# Mutating a nanobody against a NUDIX domain protein

The target is a NUDIX domain-containing protein from Parvibaculaceae.

Target sequence: MWARPKGQAGPNGQAGDIPRVRGLVQPLLWRVLQVGYRLKRLHAALFRPVTLGVRALVRNDEGHVLLIRHTYVPGWFMPGGGVGKDETLEAAVARELHEEAGIRALGDMNLVGAYANFLQLKSDHVLVYEVPHWEEAGPAPHLGFEIAEIGFFPPDALPEGTSPGTRLRIEEALTRRRTTVYW

Starting nanobody, numbered sequentially along the chain: EVQLVESGGRLVRTGGSLRLSCAASGFTGRPDRMGWFRQAPGKEREVVAAISVSDDDTTHASFVKGRFTISRDNAKNTVYLQMNSLKPEDTAVYYCAAKQYKKGGKFYMKLYWGQGTQVTVSS

Backbone model:
């Protein structure tokens, strides 16, 4: 749902990324576009690009952890998402906090850890940042209905449906003990 | 208990108009934002329009620009969707949604849904 490619083709990214063209005058253009897309996909499959994602660990004065539940996806997660081109990791954390939770980060952040996620042919790394200083910024500036629920939860009583990876990363951050290099 | 009750969905002809209503009850205070979503058969639910309760600031999805207008009755927790120049592509179940933030030291937000009202646009 987050960070879909421009052009708004369906999430599959297949033939939906290439506009259908009209008439016989354009069959060559369509072929050139199809070849370009196929070559790009072959390159990605052969080289398995490295991607980066971030997650924000935010706690309130009681030590409760900020979690979100998306409208379309079951489960509770720390706010976060992919890192954009020419975007620093901390900028991505700040952007995702504002977009998903209506929170403005203040001051420095602390890197808790980096965790590999290589499932499903991905070469992805997730970085968890602690955000110790923040303020409520109010509702996100757009039609922000993508998030169904936001709340602070005790780390020893996280909501049902919190993923095991999320539970472990929270525990490791709070105890400052890293048990794995994998998510 | 929070309830959102939609009304006004029916069958209309292409080019016709329709007004949907959504009555909200059971909130402690007023919601912060209300909006309309729709879900066509076989498609994902998508946002149509939203209104901020505090200042009546509105936002509309690009696919309905100029045809649909969201509004609110300040005397009641009721939001409306005026739908003009209807097309067969507007056929969907329309849902009212409301979200509310709890202020203070415990940041919290929850999104509530109505049951939906069917709009069908015939050619």
């Amino acid at each position: 749902m987050w960070a879909r490619p421009k052009g708004q083709a369906g999430p599959n990214g297949q033939a939906g990324d290439i506009p259908r063209v009209r008439g016989l005058v354009q069959p060559l253009l369509w072929r050139v576009l199809q070849v370009g897309y196929r070559l790009k996909r072959l390159h990605a499959a052969l080289f398995r690009p490295v991607t980066l994602g971030v997650r924000a660990l935010v706690r309130n004065d009681e030590g409760h952890v900020l979690l979100i539940r998306h409208t379309y996806v079951p489960g509770w997660f720390m706010p976060g998402g992919g890192v954009g081109k020419d975007e620093t990791l901390e900028a991505a954390v700040a952007r995702e906090l504002h977009e998903e939770a209506g929170i403005r980060a203040l001051g420095d952040m602390n890197l808790v850890g980096a965790y590999a996620n290589f499932l499903q042919l991905k070469s992805d790394h997730v970085l968890v940042y602690e955000v110790p200083h923040w303020e409520e910024a109010g509702p996100a500036p757009h039609l922000g209905f993508e998030i169904a629920e936001i709340g602070f939860f005790p780390p020893d009583a996280l909501p049902e449906g919190t993923s095991p990876g999320t539970r472990l990363r929270i525990e490791e951050a709070l105890t400052r003990r890293r048990t794995t290099v994998y998510w | 208990e929070v309830q959102l009750v939609e009304s006004g969905g029916r069958l209309v002809r292409t080019g016709g108009s329709l007004r949907l209503s959504c009555a909200a009850s059971g909130f402690t205070g007023r919601p912060d934002r209300m909006g309309w979503f729709r879900q066509a058969p076989g498609k994902e639910r998508e946002v149509v329009a939203a209104i901020s309760v505090s200042d009546d600031d509105t936002t509309h999805a690009s696919f309905v620009k100029g045809r649909f207008t969201i509004s609110r009755d300040n005397a009641k927790n009721t939001v409306y969707l005026q739908m003009n120049s209807l097309k067969p592509e507007d056929t969907a179940v329309y849902y009212c949604a409301a979200k509310q933030y709890k202020k203070g030291g415990k940041f919290y937000m929850k999104l509530y849904w109505g049951q939906g009202t069917q709009v069908t646009v015939s050619s």

All structures and binding outcomes here are computed predictions, not laboratory measurements.

## Tyrosine 101 to alanine, phenylalanine 107 to lysine

In the binder's CDR3 loop, Tyr101 rests on target Pro139, and Phe107 on target Glu136, Ile150 and Phe152. What happens with alanine and lysine instead?

Result: The mutant ranks far worse than the start, with no reliable pose. Losing either ring's packing could be responsible.

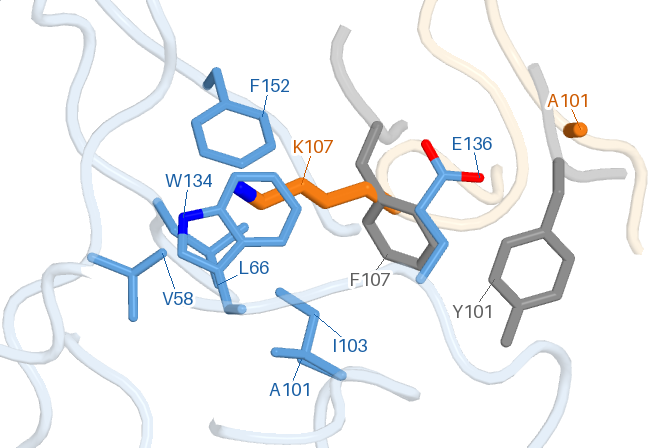
Tyrosine 101 to alanine and phenylalanine 107 to lysine, overlaid on the earlier pose near Glu136 and Phe152, with old side chains gray, new ones orange and target residues blue. Each close-up shows one of several predicted models, with close polar atoms joined by dashes; the discussion ignores those that don't recur across predictions.

## Tyrosine 101 to methionine, methionine 109 to tryptophan

Binder Tyr101 touches target Pro139, while Met109 lies against target Ile147 and Ile150. Do other hydrophobic shapes suit these spots?

Result: This pair ranks far worse and cannot be placed confidently. Tryptophan may be too bulky, or the tyrosine may be missed.

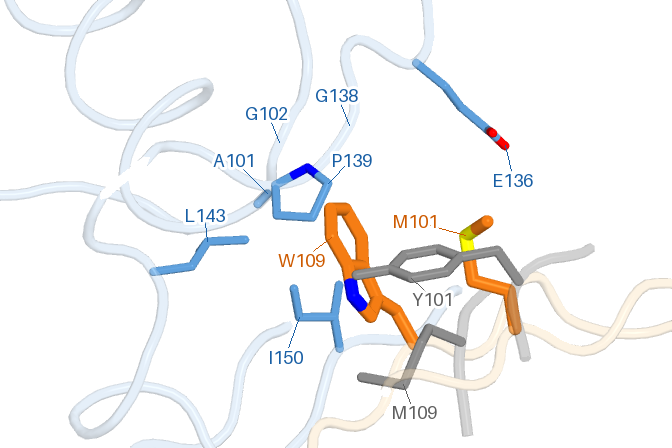
Tyrosine 101 to methionine and methionine 109 to tryptophan, near target Pro139 and Ile150.

## Glycine 35 to glutamate, leucine 111 to lysine

Binder Gly35, in CDR1, grazes target Phe145, and Leu111 covers target Phe145 and Ala148. How do charges fare here?

Result: Far worse in rank, with no dependable pose. Burying charge beside an aromatic ring is probably costly.

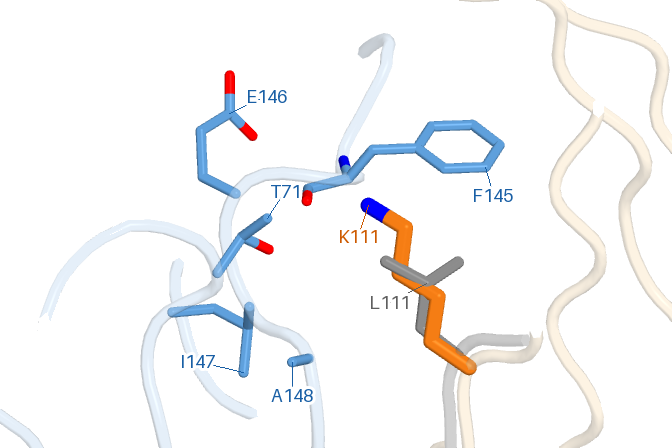
Leucine 111 to lysine, overlaid on the earlier pose near target Phe145 and Ala148.

## Glycine 35 to alanine, lysine 110 to aspartate

Binder Gly35 borders target Phe145, and Lys110 leans on target Glu149. What do an added methyl and a reversed charge do?

Result: The mutant ranks far worse, its placement uncertain. Alanine might crowd the ring, or aspartate might repel the glutamate.

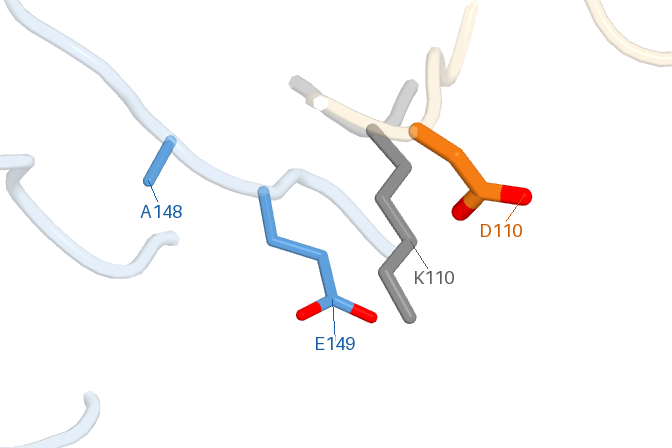
Lysine 110 to aspartate, overlaid on the earlier pose near target Glu149.

## Tyrosine 101 to arginine

Can arginine take over from binder Tyr101 against target Pro139?

Result: This mutation alone ranks far worse and leaves no convincing pose. The proline likely prefers a flat ring to a flexible, charged chain.

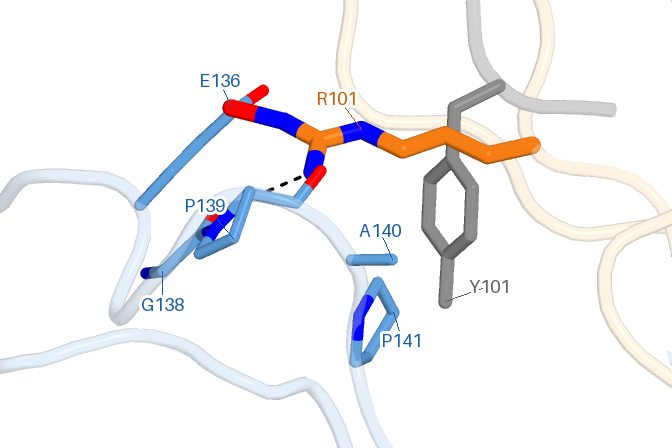
Tyrosine 101 to arginine, near target Pro139 and Ala140.

## Lysine 110 to arginine

Binder Lys110 contacts target Glu149. Does a broader positive group matter?

Result: The ranking hardly moves. In a shifted pose, arginine only brushes target Ala148 and Glu149, while binder Phe107 reaches target Phe153.

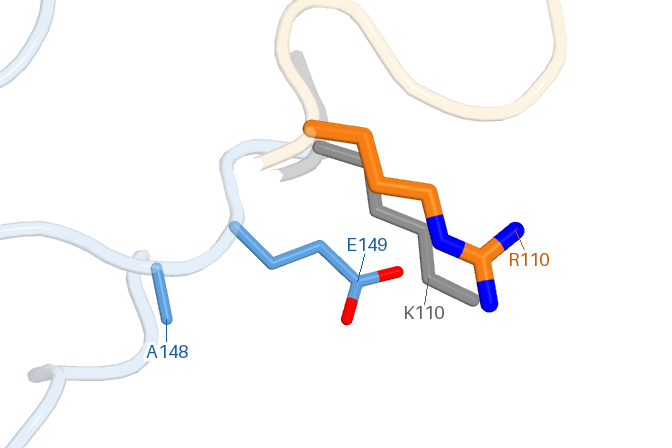
Lysine 110 to arginine, beside target Ala148 and Glu149.

## Phenylalanine 107 to tyrosine, tyrosine 108 to phenylalanine

Binder Phe107 touches target Glu136, Ile150 and Phe152. Its neighbor Tyr108 meets target Ile150 and hydrogen-bonds to Glu149. What if the hydroxyl switches rings?

Result: The mutant ranks about the same. Tyr107 adds contact with target Ile103 and a hydrogen bond to the Ala101 backbone. Phe108 loses the Glu149 bond and Ile150 contact, perhaps cancelling the gain.

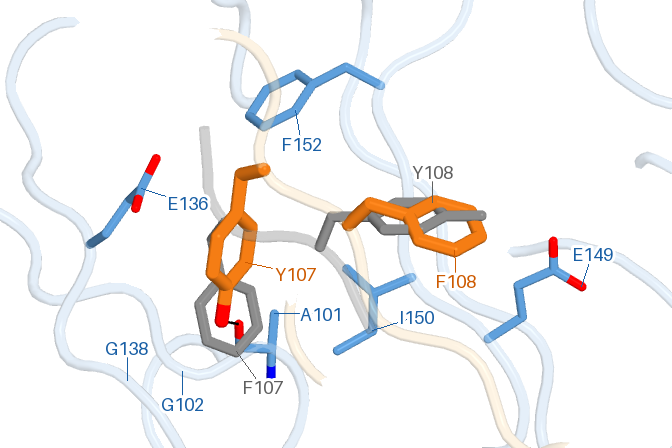
Phenylalanine 107 to tyrosine and tyrosine 108 to phenylalanine, near target Ala101 and Glu149, with the old binder overlaid on the new pose.

## Glycine 105 to glutamate, tyrosine 108 to arginine

Binder Gly105 has no lasting contact, whereas Tyr108 meets target Glu149 and Ile150. What if both become charged?

Result: Roughly a tie, so the start remains the running best. Arg108 forms a salt bridge with target Glu136, touches Ile150 and Phe152, and pairs backbones with Ile150. Glu105 stays unengaged. Partly burying arginine's charge may offset its new contacts.

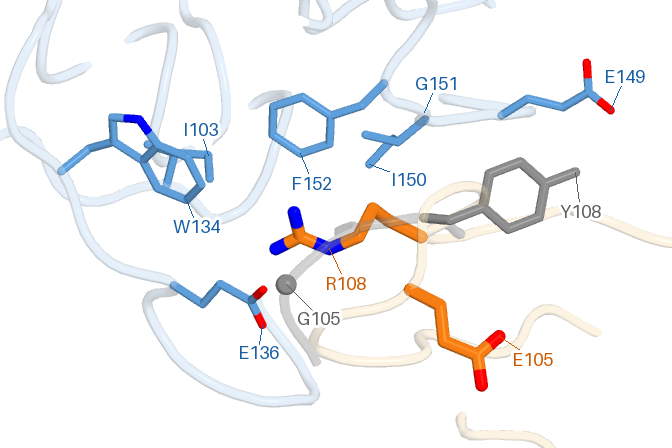
Glycine 105 to glutamate and tyrosine 108 to arginine, with target Glu136, Ile150 and Phe152.

## Tyrosine 108 to leucine

Binder Tyr108 hydrogen-bonds to target Glu149 and touches Ile150. How does a smaller, nonpolar side chain compare?

Result: It ranks better and becomes the running best. The pose shifts, bringing binder Phe107 onto target Phe153. Leu108 settles against target Glu136, Ile150 and Phe152, pairing backbones with Ile150. Arginine reaches the same largely hydrophobic patch, but leucine presumably gains by having no charge to bury.

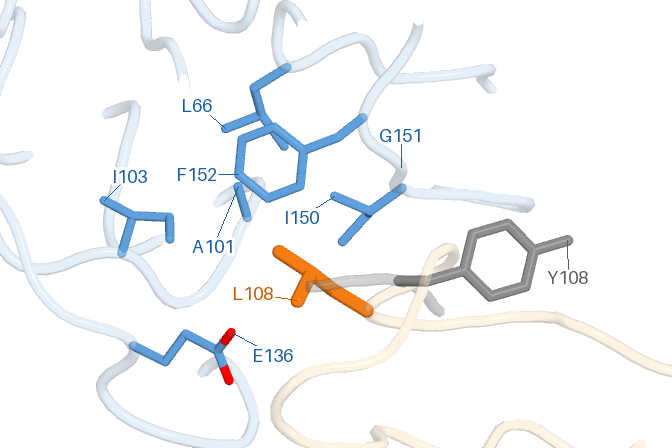
Tyrosine 108 to leucine, among target Ile103, Ile150 and Phe152.

## Glycine 35 to arginine, tyrosine 101 to glycine

Binder Gly35 skims target Phe145, and Tyr101 covers target Pro139. What if the first gains a side chain and the second loses one?

Result: The mutant ranks far worse than the running best, without a trustworthy pose. Crowding and lost packing are both plausible causes.

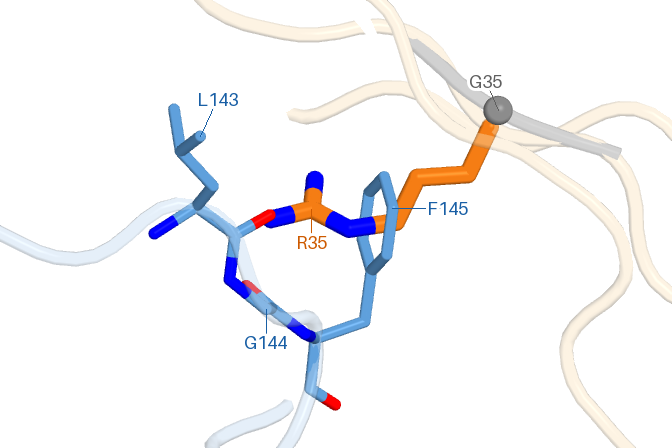
Glycine 35 to arginine, overlaid on the earlier pose near target Phe145.

## Aspartate 32 to proline, alanine 50 to isoleucine

Binder Asp32 lightly touches target Pro139, and Ala50, in CDR2, meets target Phe145. Is there room for rigidity and bulk?

Result: Together they rank far worse, and no clear pose emerges. Proline could distort CDR1, or isoleucine could crowd the ring.

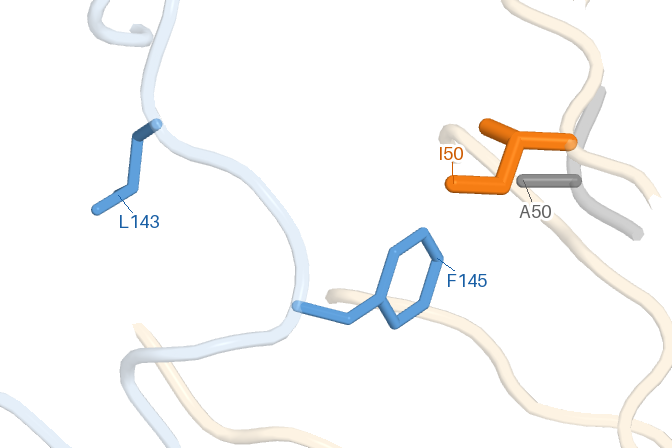
Alanine 50 to isoleucine, beside target Leu143 and Phe145.

## Lysine 106 to asparagine, phenylalanine 107 to leucine

Binder Lys106 pairs backbones with target Phe152, and Phe107 now sits on target Phe153. What do smaller residues bring?

Result: The mutant ranks far better, and both mutations join the running best. Asn106 keeps the backbone bond, rests on target Phe152 and hydrogen-bonds to Asn60, Glu62 and His64. The pose shifts: Leu107 touches target Glu149, and binder Arg33 loses its bond to target His142. The new polar network may explain the gain, though neither mutation is tested alone.

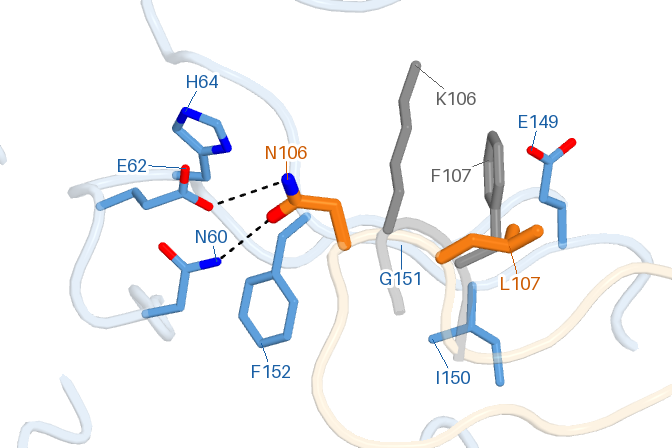
Lysine 106 to asparagine and phenylalanine 107 to leucine, near target Asn60, Glu62, His64 and Glu149.

## Arginine 33 to glutamine, lysine 99 to asparagine

Both binder residues touch target Phe145, and Lys99 hydrogen-bonds to the backbone of target Leu143 and Gly144. Can neutral amides replace them?

Result: The pair ranks better and is carried forward. Gln33 bonds to the target's His142 backbone and contacts Leu143 and Phe145, which Asn99 only grazes. Binder Asp32 now packs against target Pro139, Thr59 against target Leu143, and Tyr101 bonds to the target's Ala140 backbone. Less charge may let this hydrophobic target loop nestle closer.

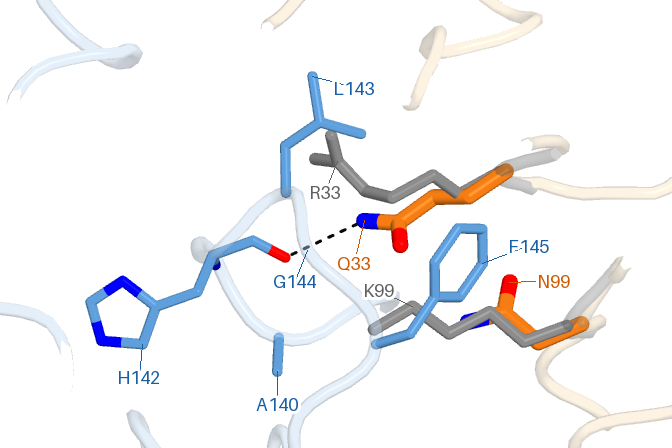
Arginine 33 to glutamine and lysine 99 to asparagine, near target His142 and Phe145, with the old binder overlaid on the new pose.

## Aspartate 32 to phenylalanine, asparagine 106 to leucine

Binder Asp32 touches target Pro139, and Asn106 bonds to target Asn60, Glu62 and His64. What if both turn hydrophobic?

Result: This mutant ranks worse, with a shifted pose. Phe32 still meets the proline, but Leu106 keeps only its backbone bond to target Phe152, and binder Tyr101 loses its bond to target Ala140. The missing amide is a likely cause.

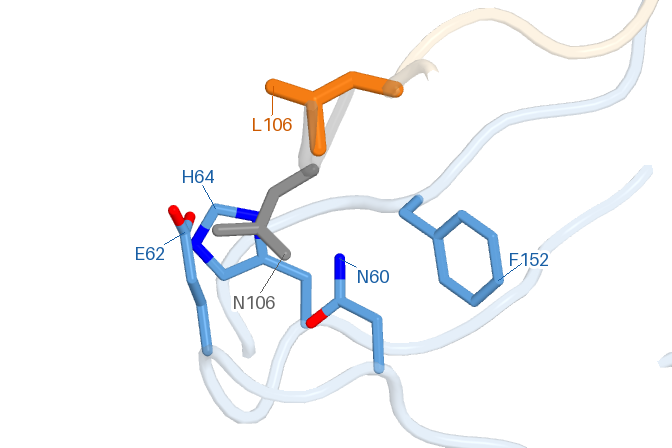
Asparagine 106 to leucine, near target Asn60, Glu62 and His64.

## Aspartate 32 to isoleucine

Binder Asp32 lies against target Pro139. Does a branched hydrocarbon change anything?

Result: It ranks about level and is not kept. Ile32 also reaches target Pro141, while binder Tyr101 trades its bond to target Ala140 for one to Glu136 and leaves Ile150. These changes may balance out.

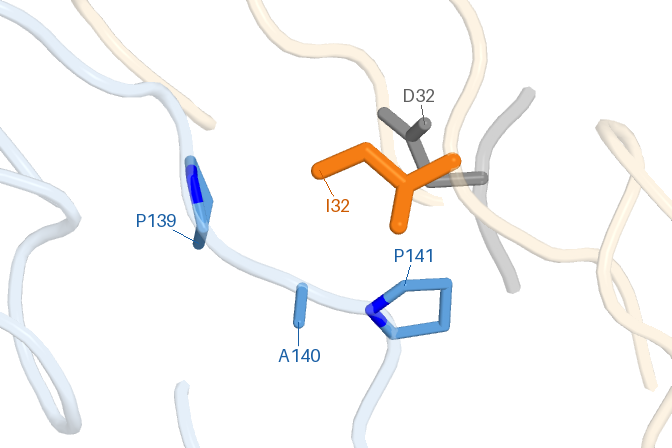
Aspartate 32 to isoleucine, beside target Pro139 and Pro141.

## Asparagine 106 to glycine, methionine 109 to leucine

Binder Asn106 engages target Asn60, Glu62 and His64, and Met109 covers target Ile147 and Ile150. Can both be shortened?

Result: The mutant ranks worse. Leu109 preserves methionine's contacts, but Gly106 retains only the backbone bond, and binder Tyr101 loses some contacts. Again, the lost amide is the suspected cause.

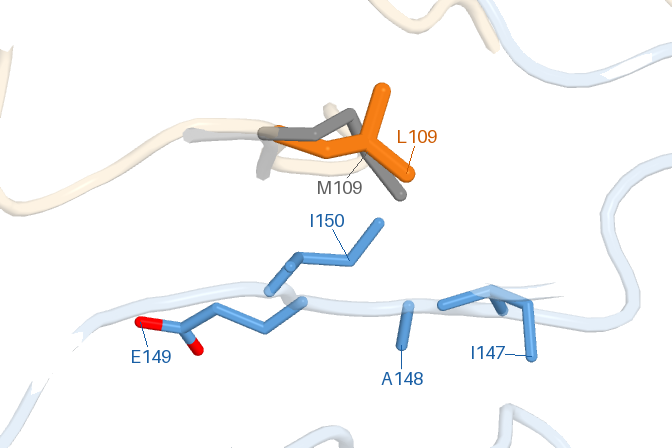
Methionine 109 to leucine, beside target Ile147 and Ile150.

## Aspartate 55 to glutamine

Binder Asp55, in CDR2, has no persistent target contact. Does removing its charge register?

Result: The rank is essentially unchanged, and the running best stands. Glutamine finds no stable partner either.

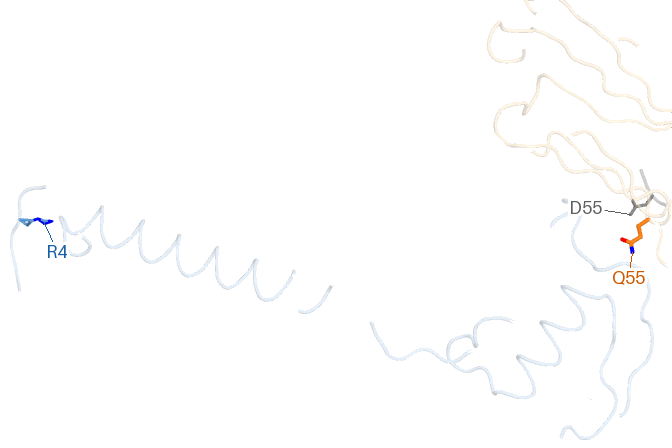
Aspartate 55 to glutamine, with target Arg4.

## What this target wants

The overall best ranks far better than the start and has a confidently predicted interface. It combines arginine 33 to glutamine, lysine 99 to asparagine, lysine 106 to asparagine, phenylalanine 107 to leucine and tyrosine 108 to leucine.

Final sequence: EVQLVESGGRLVRTGGSLRLSCAASGFTGRPDQMGWFRQAPGKEREVVAAISVSDDDTTHASFVKGRFTISRDNAKNTVYLQMNSLKPEDTAVYYCAANQYKKGGNLLMKLYWGQGTQVTVSS

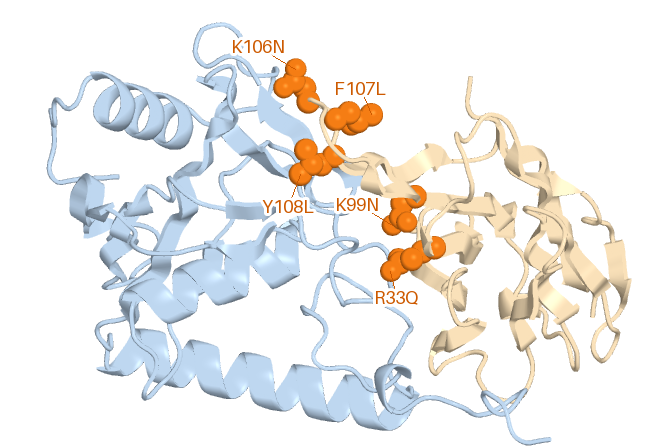
The final complex, with the target pale blue, the binder pale orange and mutated side chains as orange spheres.

The predictions favor a CDR3 that pairs backbones with the target strand from Ala148 to Phe152. Along it, they favor hydrophobic binder residues, Leu108, Met109 and Leu111, plus a short amide at 106 to reach target Asn60, Glu62 and His64. They also favor binder Tyr101 on target Pro139 and, as a pair, neutral amides at 33 and 99 beside target Phe145.

The predictions argue against replacing binder Tyr101. Less certainly, since these mutations come in pairs, they discourage enlarging binder Gly35 or Ala50, removing Asn106, and placing proline at 32, tryptophan at 109, aspartate at 110 or lysine at 111.